# Nanobody variants against a WLM domain-containing protein

The target is a WLM domain-containing protein from the FCB group, possibly a single domain of it: MNIRYEGRELQVVFEGRTNRSRPRSVRNEPLQTRLRQALGRVAPNVEAYEVVVSAWLPGDHPPGHQGGYCQYSNRTLHLEDVDDPKDAIVWNRLIETALHEMAHLIHGPSNDPHGHTWIHICARLLAIAHQNQVYNYQLAQQHDMAGSDAYRSHLMEQVETLVSDTSLPTITNQMI

The starting nanobody, numbered sequentially along its chain, is: EVQLVESGGGLVQAGGSLRLSCVASGIDISDYSMAWYRQPPGNERDWVATIYDSSTYYADSVKGRFTVSRDNAKNTLYLQMNSLEPEDTATYYCWDNYNFIWGQGTLVTVSS

This is the structural model for those sequences.
């Protein structure tokens, strides 16, 4: 397994299994599966990405911040495990972070990783996710992640614009 | 199989009240975030309210007028709508965030 955590490269989890007998497993495979299903409603080619949800080292970020990074070499989204993904606030932060990292993978390595191009990509992903009820941008605006970066206010403005644009294709899936 | 069935919609005058119900089967709604959405005629679906455990969240347009609640014994989600305005006219949908399932919807028409 190969993940970055506070500037350190950690082992990447591809085929690792959560050990049923260990409460704090390296990977949360049920949550990985659910995330993959949700992201598939936003990005039809989600199978081209690896999605890893695993426990991270304590104290790796401020409280209320969702940990995440991407790995370009193998198109992997790495997300910090969460205690209660059934909570809409927790779910929303997890999706936003997953799509943030997917936008980096789509954009590619850059000297301006949160610049105009990345914002455009990420905002489109979040708008599509909102229109498919995978993500709720209104809830995200009411309950910002702790320590929100300056780019996020620009990102949310673009999401709001895209959601209000009637020319944006709506993907609706009422069947499961 | 998960199913959500909404009821309680109808025609009501501005300033009036309605209570919508959503009966769930195939899941225990106490375990998940459940939501109400609405679709005004000719528009996209808009988020209305969400409930998880003891926490409730509302769109700004309905705060103070609408209350989401549930009866876990009946596996039923409710939306109490007070001080209704013509702008509240929409088809109201129950949403299961875990399984990505909609109900069939119930129409609310608010006349002036």
């Amino acid at each position: 397994m190969n993940i970055r955590y506070e500037g350190r490269e950690l082992q990447v989890v591809f085929e690792g299994r959560t050990n049923r007998s260990r409460p704090r497993s390296v990977r949360n495979e049920p949550l990985q599966t659910r995330l993959r299903q949700a992201l598939g409603r936003v990005a039809p080619n989600v199978e081209a990405y690896e999605v890893v949800v695993s426990a991270w080292l304590p104290g790796d970020h401020p409280p209320g911040h969702q940990g995440g990074y991407c790995q370009y070499s193998n198109r992997t989204l790495h997300l910090e495990d969460v205690d209660d993904p059934k909570d809409a606030i927790v779910w929303n932060r997890l999706i936003e972070t997953a799509l943030h990292e997917m936008a980096h993978l789509i954009h590619g390595p850059s000297n301006d990783p949160h610049g105009h191009t990345w914002i455009h990509i990420c905002a489109r992903l979040l708008a599509i996710a909102h229109q498919n009820q995978v993500y709720n941008y209104q809830l995200a605006q009411q309950h910002d992640m702790a320590g929100s970066d300056a780019y996020r206010s620009h990102l949310m403005e673009q999401v709001e614009t895209l959601v209000s644009d009637t020319s944006l294709p709506t993907i609706t899936n009422q069947m499961i | 199989e998960v199913q959500l069935v909404e009821s309680g919609g109808g025609l009501v005058q501005a300033g009036g009240s309605l209570r919508l119900s959503c009966v769930a089967s195939g899941i225990d709604i106490s375990d998940y975030s459940m939501a109400w959405y609405r679709q005004p005629p000719g528009n996209e679906r808009d988020w209305v309210a969400t409930i998880y455990d003891s926490s409730t969240y509302y769109a700004d347009s309905v705060k103070g007028r609408f209350t989401v609640s549930r009866d876990n014994a009946k596996n039923t989600l409710y939306l109490q709508m007070n001080s209704l305005e013509p702008e509240d006219t929409a088809t109201y949908y129950c949403w299961d965030n875990y399984n990505f399932i909609w109900g069939q919807g119930t129409l609310v028409t608010v006349s002036s």

All structures and outcomes here are computed predictions, and none has been measured in a laboratory.

## Tyr52→Phe/Tyr57→His

What happens when two tyrosines in the binder's CDR2 loop become phenylalanine and histidine?

Result: The pair is predicted to diminish binding. Phe52 still rests against the target's Asp84, Lys86 and Asp87, but without a hydroxyl it cannot hydrogen-bond to Asp84. His57 stays against the target's Ile89 and Leu139 and trades packing on His143 for a hydrogen bond. Either replacement could be responsible, and the starting design stays.

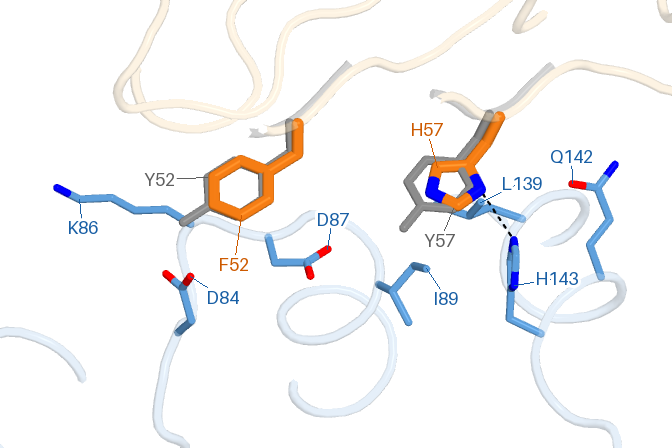
Tyr52→Phe/Tyr57→His near the target's Asp84, Lys86, Ile89 and His143, with old side chains in gray, new ones in orange and target residues in blue. The close-ups each come from a single predicted structure, whose polar contacts are dashed; the discussion ignores those that don't recur across predictions.

## Tyr32→His/Phe100→Met

How does the binder respond to histidine in CDR1 together with methionine in CDR3?

Result: This variant is predicted to be neutral and is not carried forward. Tyr32 lies against the target's Lys86, which His32 only grazes. Phe100 covers the target's Arg34, Ala38, Arg41 and Val134, while Met100 keeps just Arg41 and Val134. Neither aromatic ring appears essential, although opposing effects could cancel.

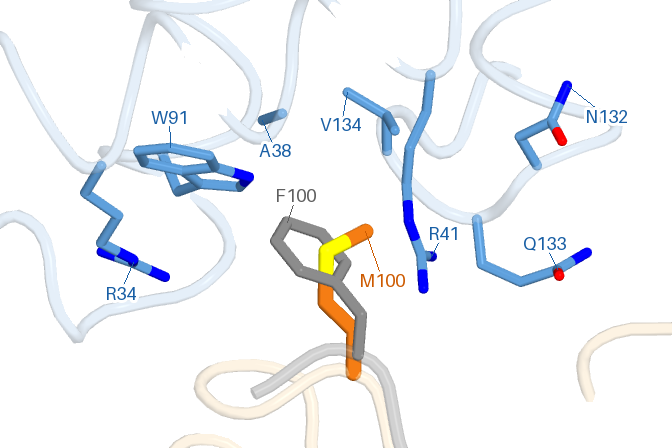
Phe100→Met beside the target's Arg34, Ala38, Arg41 and Val134.

## Tyr57→Gly/Ile101→Thr

What if position 57 has no side chain and CDR3 position 101 turns polar?

Result: The combination is computed to be unfavorable. Gly57 gives up the tyrosine's packing on the target's Ile89, Leu139 and His143, and merely brushes Leu139 and Gln142. Neither Ile101 nor Thr101 makes lasting contact with the target. The lost packing is the likelier cause, though this variant does not isolate it.

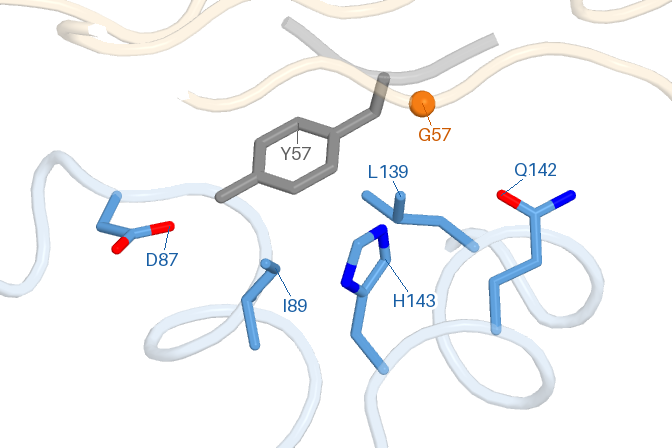
Tyr57→Gly facing the target's Ile89, Leu139, Gln142 and His143.

## Ala59→Ser

Does it matter whether CDR2 position 59 carries a hydroxyl?

Result: The replacement is predicted to be neutral. Alanine and serine both sit at the fringe of the target's Gln142, and the hydroxyl finds no hydrogen-bond partner on the target. Ala59 stays.

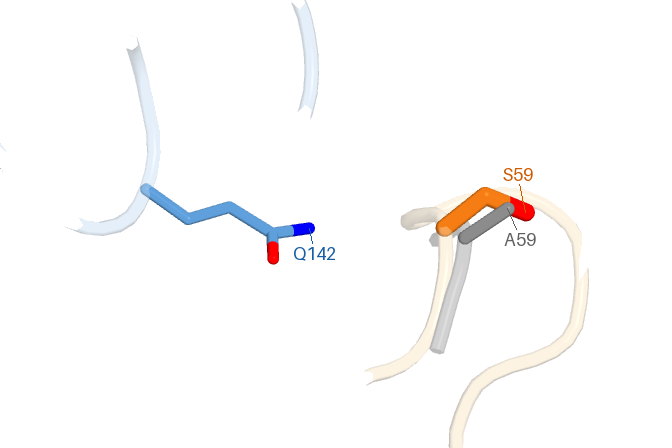
Ala59→Ser near the target's Gln142.

## Tyr52→Phe

What does phenylalanine at position 52 do on its own?

Result: Alone, it is predicted to be deleterious. The ring remains against the target's Lys86 and Asp87 but loses both its hydrogen bond and its packing with Asp84. A tyrosine hydroxyl is a good donor to a carboxylate, so that bond probably helps anchor CDR2 on this charged target loop. Its loss may also account for the outcome of Tyr52→Phe/Tyr57→His.

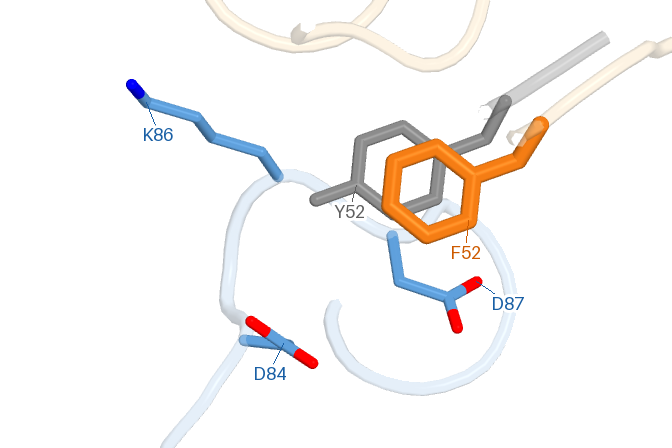
Tyr52→Phe against the target's Asp84, Lys86 and Asp87.

## Asn97→Glu

How does a longer, acidic side chain fare at CDR3 position 97?

Result: Glutamate is predicted to diminish binding. Asn97 only skims the target's Arg34, Trp91 and Gln133. Glu97 packs against Trp91 and hydrogen-bonds to it, while its backbone bonds to Arg34. These added contacts do not explain the outcome. One possibility is that partly burying a charge costs more than the new bonds repay.

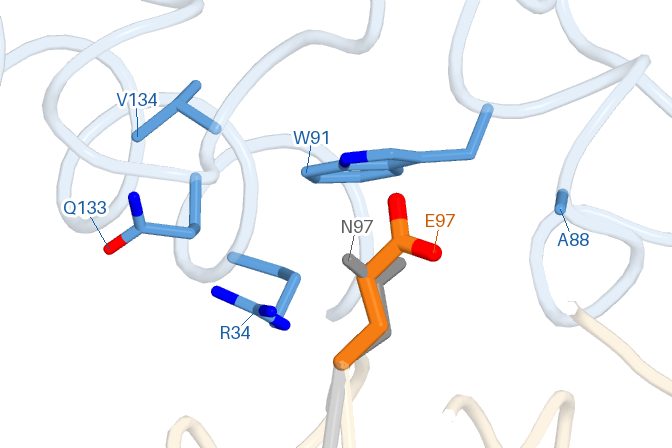
Asn97→Glu among the target's Arg34, Trp91 and Gln133.

## Asp31→Gly

What follows from replacing an aspartate in CDR1 with glycine?

Result: The change is computed to be unfavorable. Both residues make only glancing contact with the target's Lys86, so the contacts offer no explanation. Glycine may loosen the loop, or the aspartate's negative charge may attract the lysine from a distance.

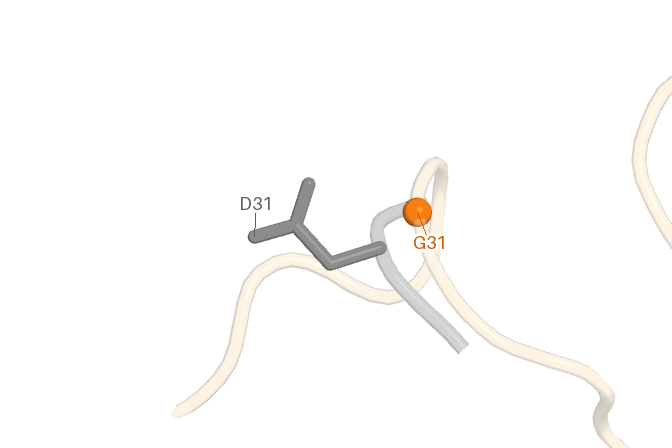
Asp31→Gly, with no target residue close enough to be drawn.

## Tyr57→Asn

What is the effect of a small amide at position 57?

Result: The predicted effect is neutral, and Tyr57 stays. Asn57 no longer reaches the target's Ile89, but it packs against Leu139 and hydrogen-bonds to His143. That polar bond may make up for the smaller contact surface, a compensation that a glycine here has no side chain to offer.

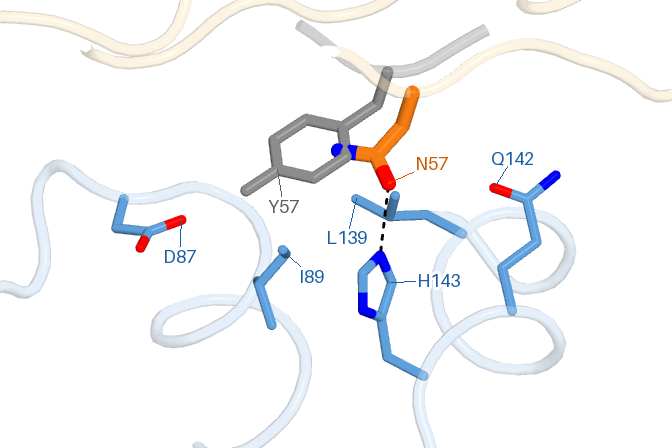
Tyr57→Asn near the target's Ile89, Leu139 and His143.

## Tyr52→His/Tyr98→Val

What happens with histidine at position 52 and valine at CDR3 position 98?

Result: This variant is predicted to be strongly deleterious. Beforehand, Tyr52 hydrogen-bonds to the target's Asp84, and Tyr98 lies against the target's Arg34 and bonds to it through its backbone. Afterward, the binder cannot be placed reliably, so no new contacts can be described. Shortening both side chains may weaken two footholds at once, but their shares cannot be separated.

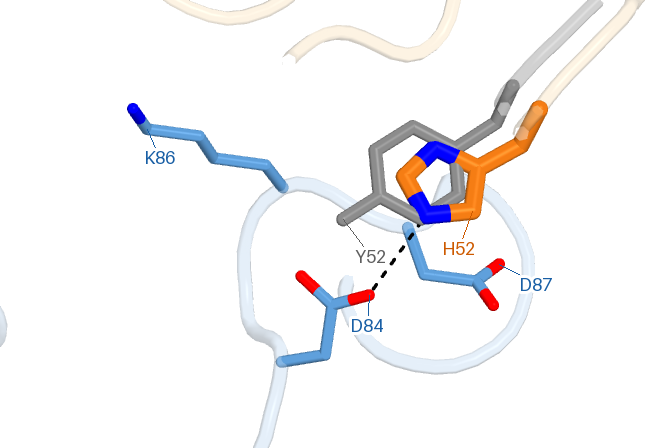
Tyr52→His with the target's Asp84, Lys86 and Asp87.

## Ser33→Tyr

How does an aromatic ring fare at CDR1 position 33?

Result: Tyrosine is computed to be unfavorable. Ser33 sits against the target's Ala88, hydrogen-bonds to the backbone of Lys86 and Ala88, and also pairs backbone to backbone with Lys86. Tyr33 packs against Ala88 and Trp91 but makes none of those bonds. Its bulk probably prevents the close approach that serine allows.

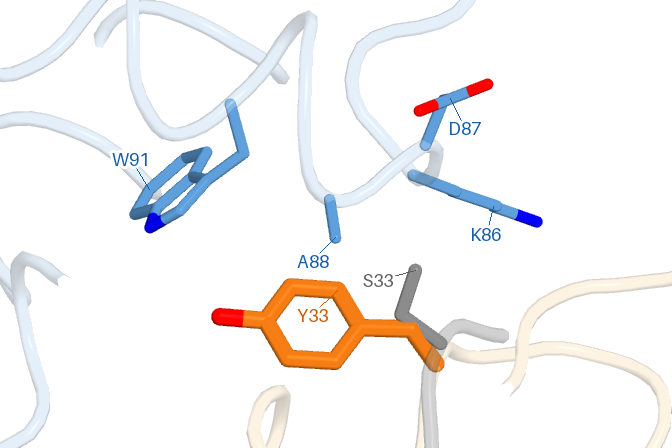
Ser33→Tyr beside the target's Lys86, Ala88 and Trp91.

## Asn97→Pro

What does proline do at position 97?

Result: Proline is predicted to diminish binding. It keeps only a faint contact with the target's Arg34, and the neighboring binder residue Tyr98 loses its backbone hydrogen bond to that arginine. Proline restricts backbone geometry and may bend CDR3 out of position. Since glutamate also falls short, asparagine may support the loop in a way its sparse contacts do not reveal.

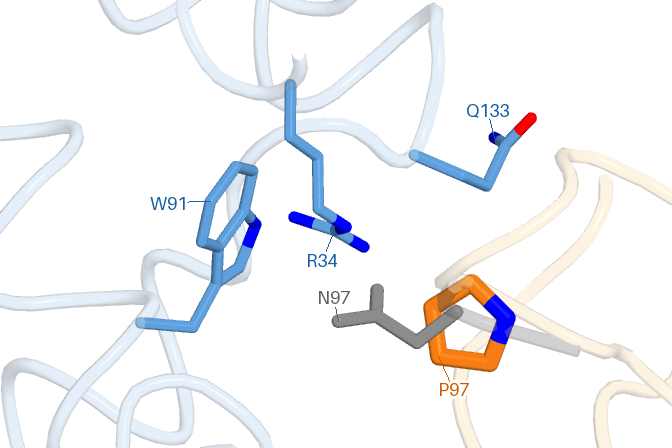
Asn97→Pro near the target's Arg34, Trp91 and Gln133.

## Ser33→Met

And what about a flexible, nonpolar side chain at position 33?

Result: Methionine is predicted to be deleterious. Like tyrosine, it packs against the target's Ala88 and Trp91 and forfeits the serine's hydrogen bonds. Elsewhere, the binder's Asp31 gains a backbone bond to the target's Lys86, and Tyr57 reaches Ala88, apparently without making up the loss. Both replacements suggest that a small residue suits this spot.

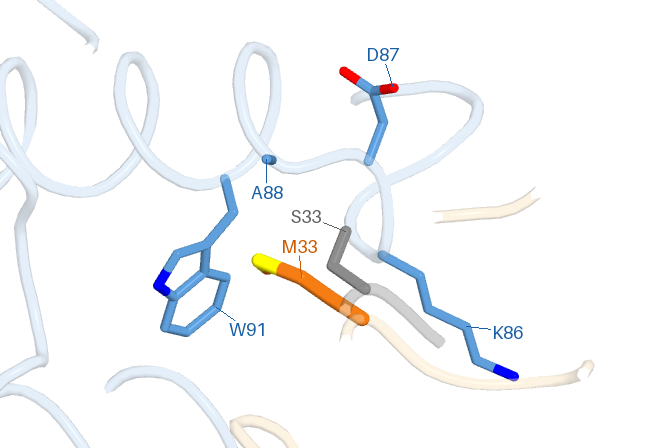
Ser33→Met beside the target's Lys86, Ala88 and Trp91.

## Ala59→Gly

Does removing the methyl group at position 59 change anything?

Result: Glycine is computed to make little difference. Like alanine and serine, it has only marginal contact with the target's Gln142, so the position seems indifferent among small residues. The starting design remains the best design so far.

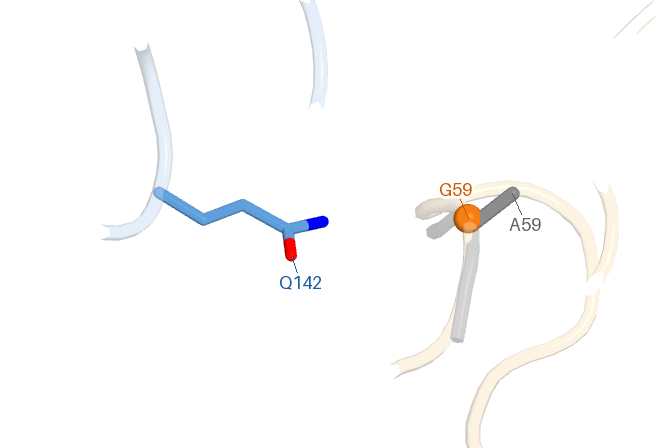
Ala59→Gly near the target's Gln142.

## Thr50→Ile/Trp95→His

What comes of pairing isoleucine in CDR2 with histidine in CDR3?

Result: The pair is predicted to boost binding, and it becomes the best design so far. Thr50 hardly reaches the target's Ala88, whereas Ile50 packs against it, a natural match of nonpolar groups. His95 largely gives up the tryptophan's contact with the target's Gln133.

Nearby, the binder's Tyr98 gains packing on the target's Trp91 and loses its backbone bond to Arg34, which now hydrogen-bonds to the binder's Asn99. The gain could come from the isoleucine, from the rearranged CDR3 contacts, or from both.

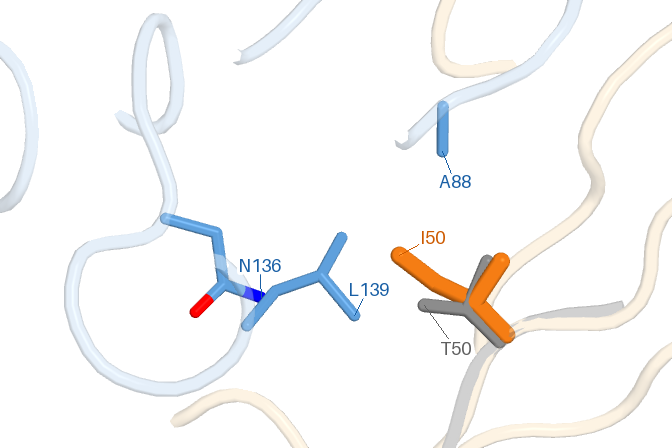
Thr50→Ile near the target's Ala88, Asn136 and Leu139.

## Tyr32→Glu

With Ile50 and His95 in place, how does glutamate fare at CDR1 position 32?

Result: Glutamate is predicted to be beneficial and joins them in the best design so far. Where Tyr32 simply lies against the target's Lys86, Glu32 forms a salt bridge with it. Charge pairing is the likely reason, and the earlier histidine makes no such bridge.

Other contacts shift too. The binder's Asp31 and Tyr98 gain backbone bonds to the target's Lys86 and Arg34, respectively, and Phe100 gains packing on Val134. Ser33 loses its backbone pairing with Lys86 and its hold on Ala88, so those contacts are apparently dispensable in this setting.

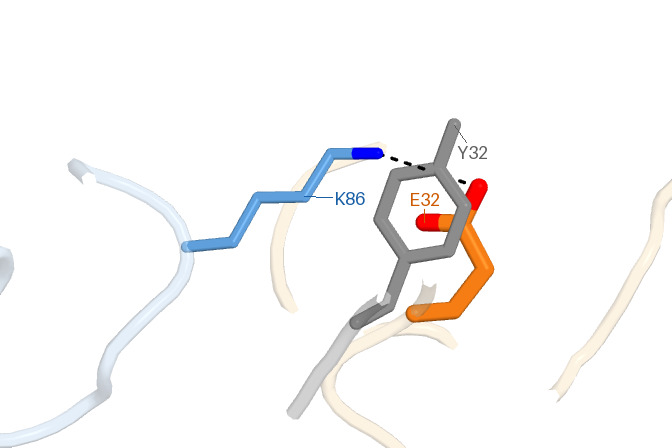
Tyr32→Glu beside the target's Lys86.

## Ile50→Met/Tyr58→His

What happens when this design takes methionine and histidine at CDR2 positions 50 and 58?

Result: Together they are computed to be unfavorable, and neither is kept. Met50 only grazes the target's Ala88, Asn136 and Leu139, and the binder's framework residue Trp47 loses its packing on Leu139. His58 retains the backbone hydrogen bond to the target's Gln142. The compact, branched isoleucine may fit better than methionine, though a cost from His58 cannot be excluded.

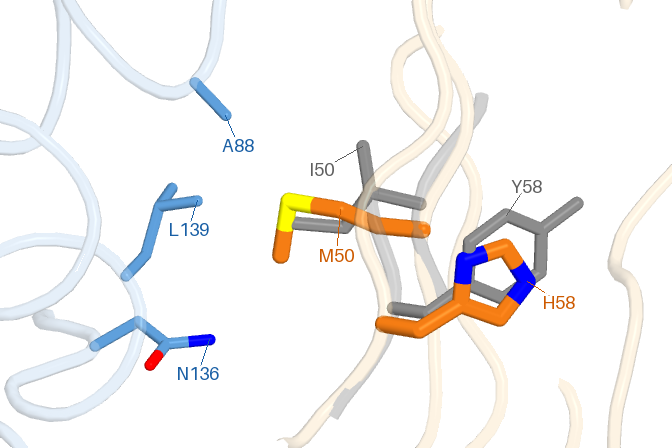
Ile50→Met/Tyr58→His with the target's Ala88, Asn136 and Leu139.

## Tyr52→Phe/Tyr57→Phe

What if positions 52 and 57 both keep their rings without the hydroxyls?

Result: Against the best design so far, the pair is predicted to diminish binding. Phe57 preserves the packing on the target's Ile89, Leu139 and His143. Phe52 again loses its hold on the target's Asp84, and the binder's Asp31 loses its backbone bond to Lys86. Position 52 is the likelier cause, since phenylalanine there is also unfavorable alone.

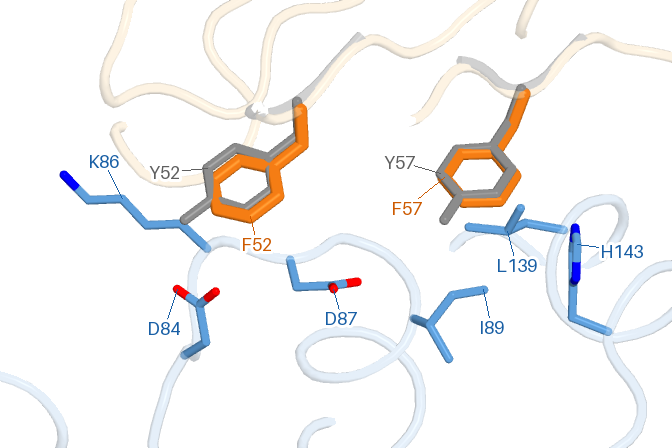
Tyr52→Phe/Tyr57→Phe near the target's Asp84, Lys86, Ile89, Leu139 and His143.

## The best design overall

The best design carries Tyr32→Glu/Thr50→Ile/Trp95→His. It is predicted to bind far better than the starting nanobody, with a confidently modelled interface.

Its sequence is: EVQLVESGGGLVQAGGSLRLSCVASGIDISDESMAWYRQPPGNERDWVAIIYDSSTYYADSVKGRFTVSRDNAKNTLYLQMNSLEPEDTATYYCHDNYNFIWGQGTLVTVSS

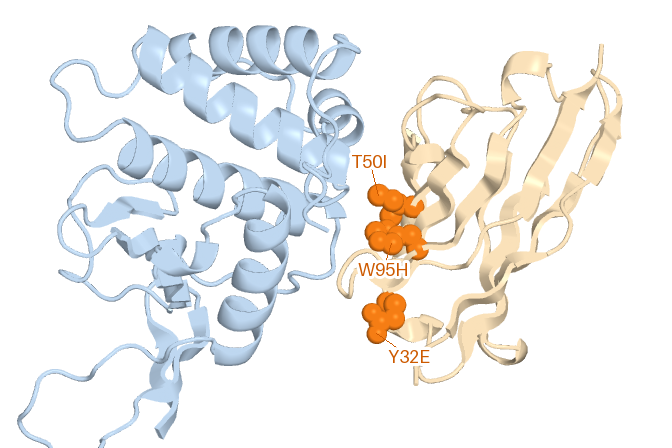
The final complex, with the target in pale blue, the binder in pale orange and the side chains that differ from the start as orange spheres.

## What this target wants from a binder

The predictions favor polar partners for the target's charged loop: an acidic side chain at binder position 32 for Lys86, and tyrosine at 52, with its hydroxyl, for Asp84. They favor isoleucine at 50, against the target's Ala88, together with histidine at 95, although that gain belongs to the pair.

On the target's helix around Leu139, binder position 57 appears to need either a ring for packing or a polar group that reaches His143. The binder's Trp47 packs on this helix, while Asp60 and the Tyr58 backbone bond to Gln142. In CDR3, Tyr98 covers the target's Arg34 and Trp91, and Phe100, where methionine may also serve, covers Ala38, Arg41 and Val134. The framework's Tyr37 and Trp102 meet the target's Gln133, but like Trp47 and Asp60 they are untested.

Binder position 59 accepts each small residue tried. The predictions argue against bulk at 33, glycine at 31, glutamate or proline at 97, phenylalanine at 52 and probably glycine at 57, and most strongly against histidine at 52 combined with valine at 98.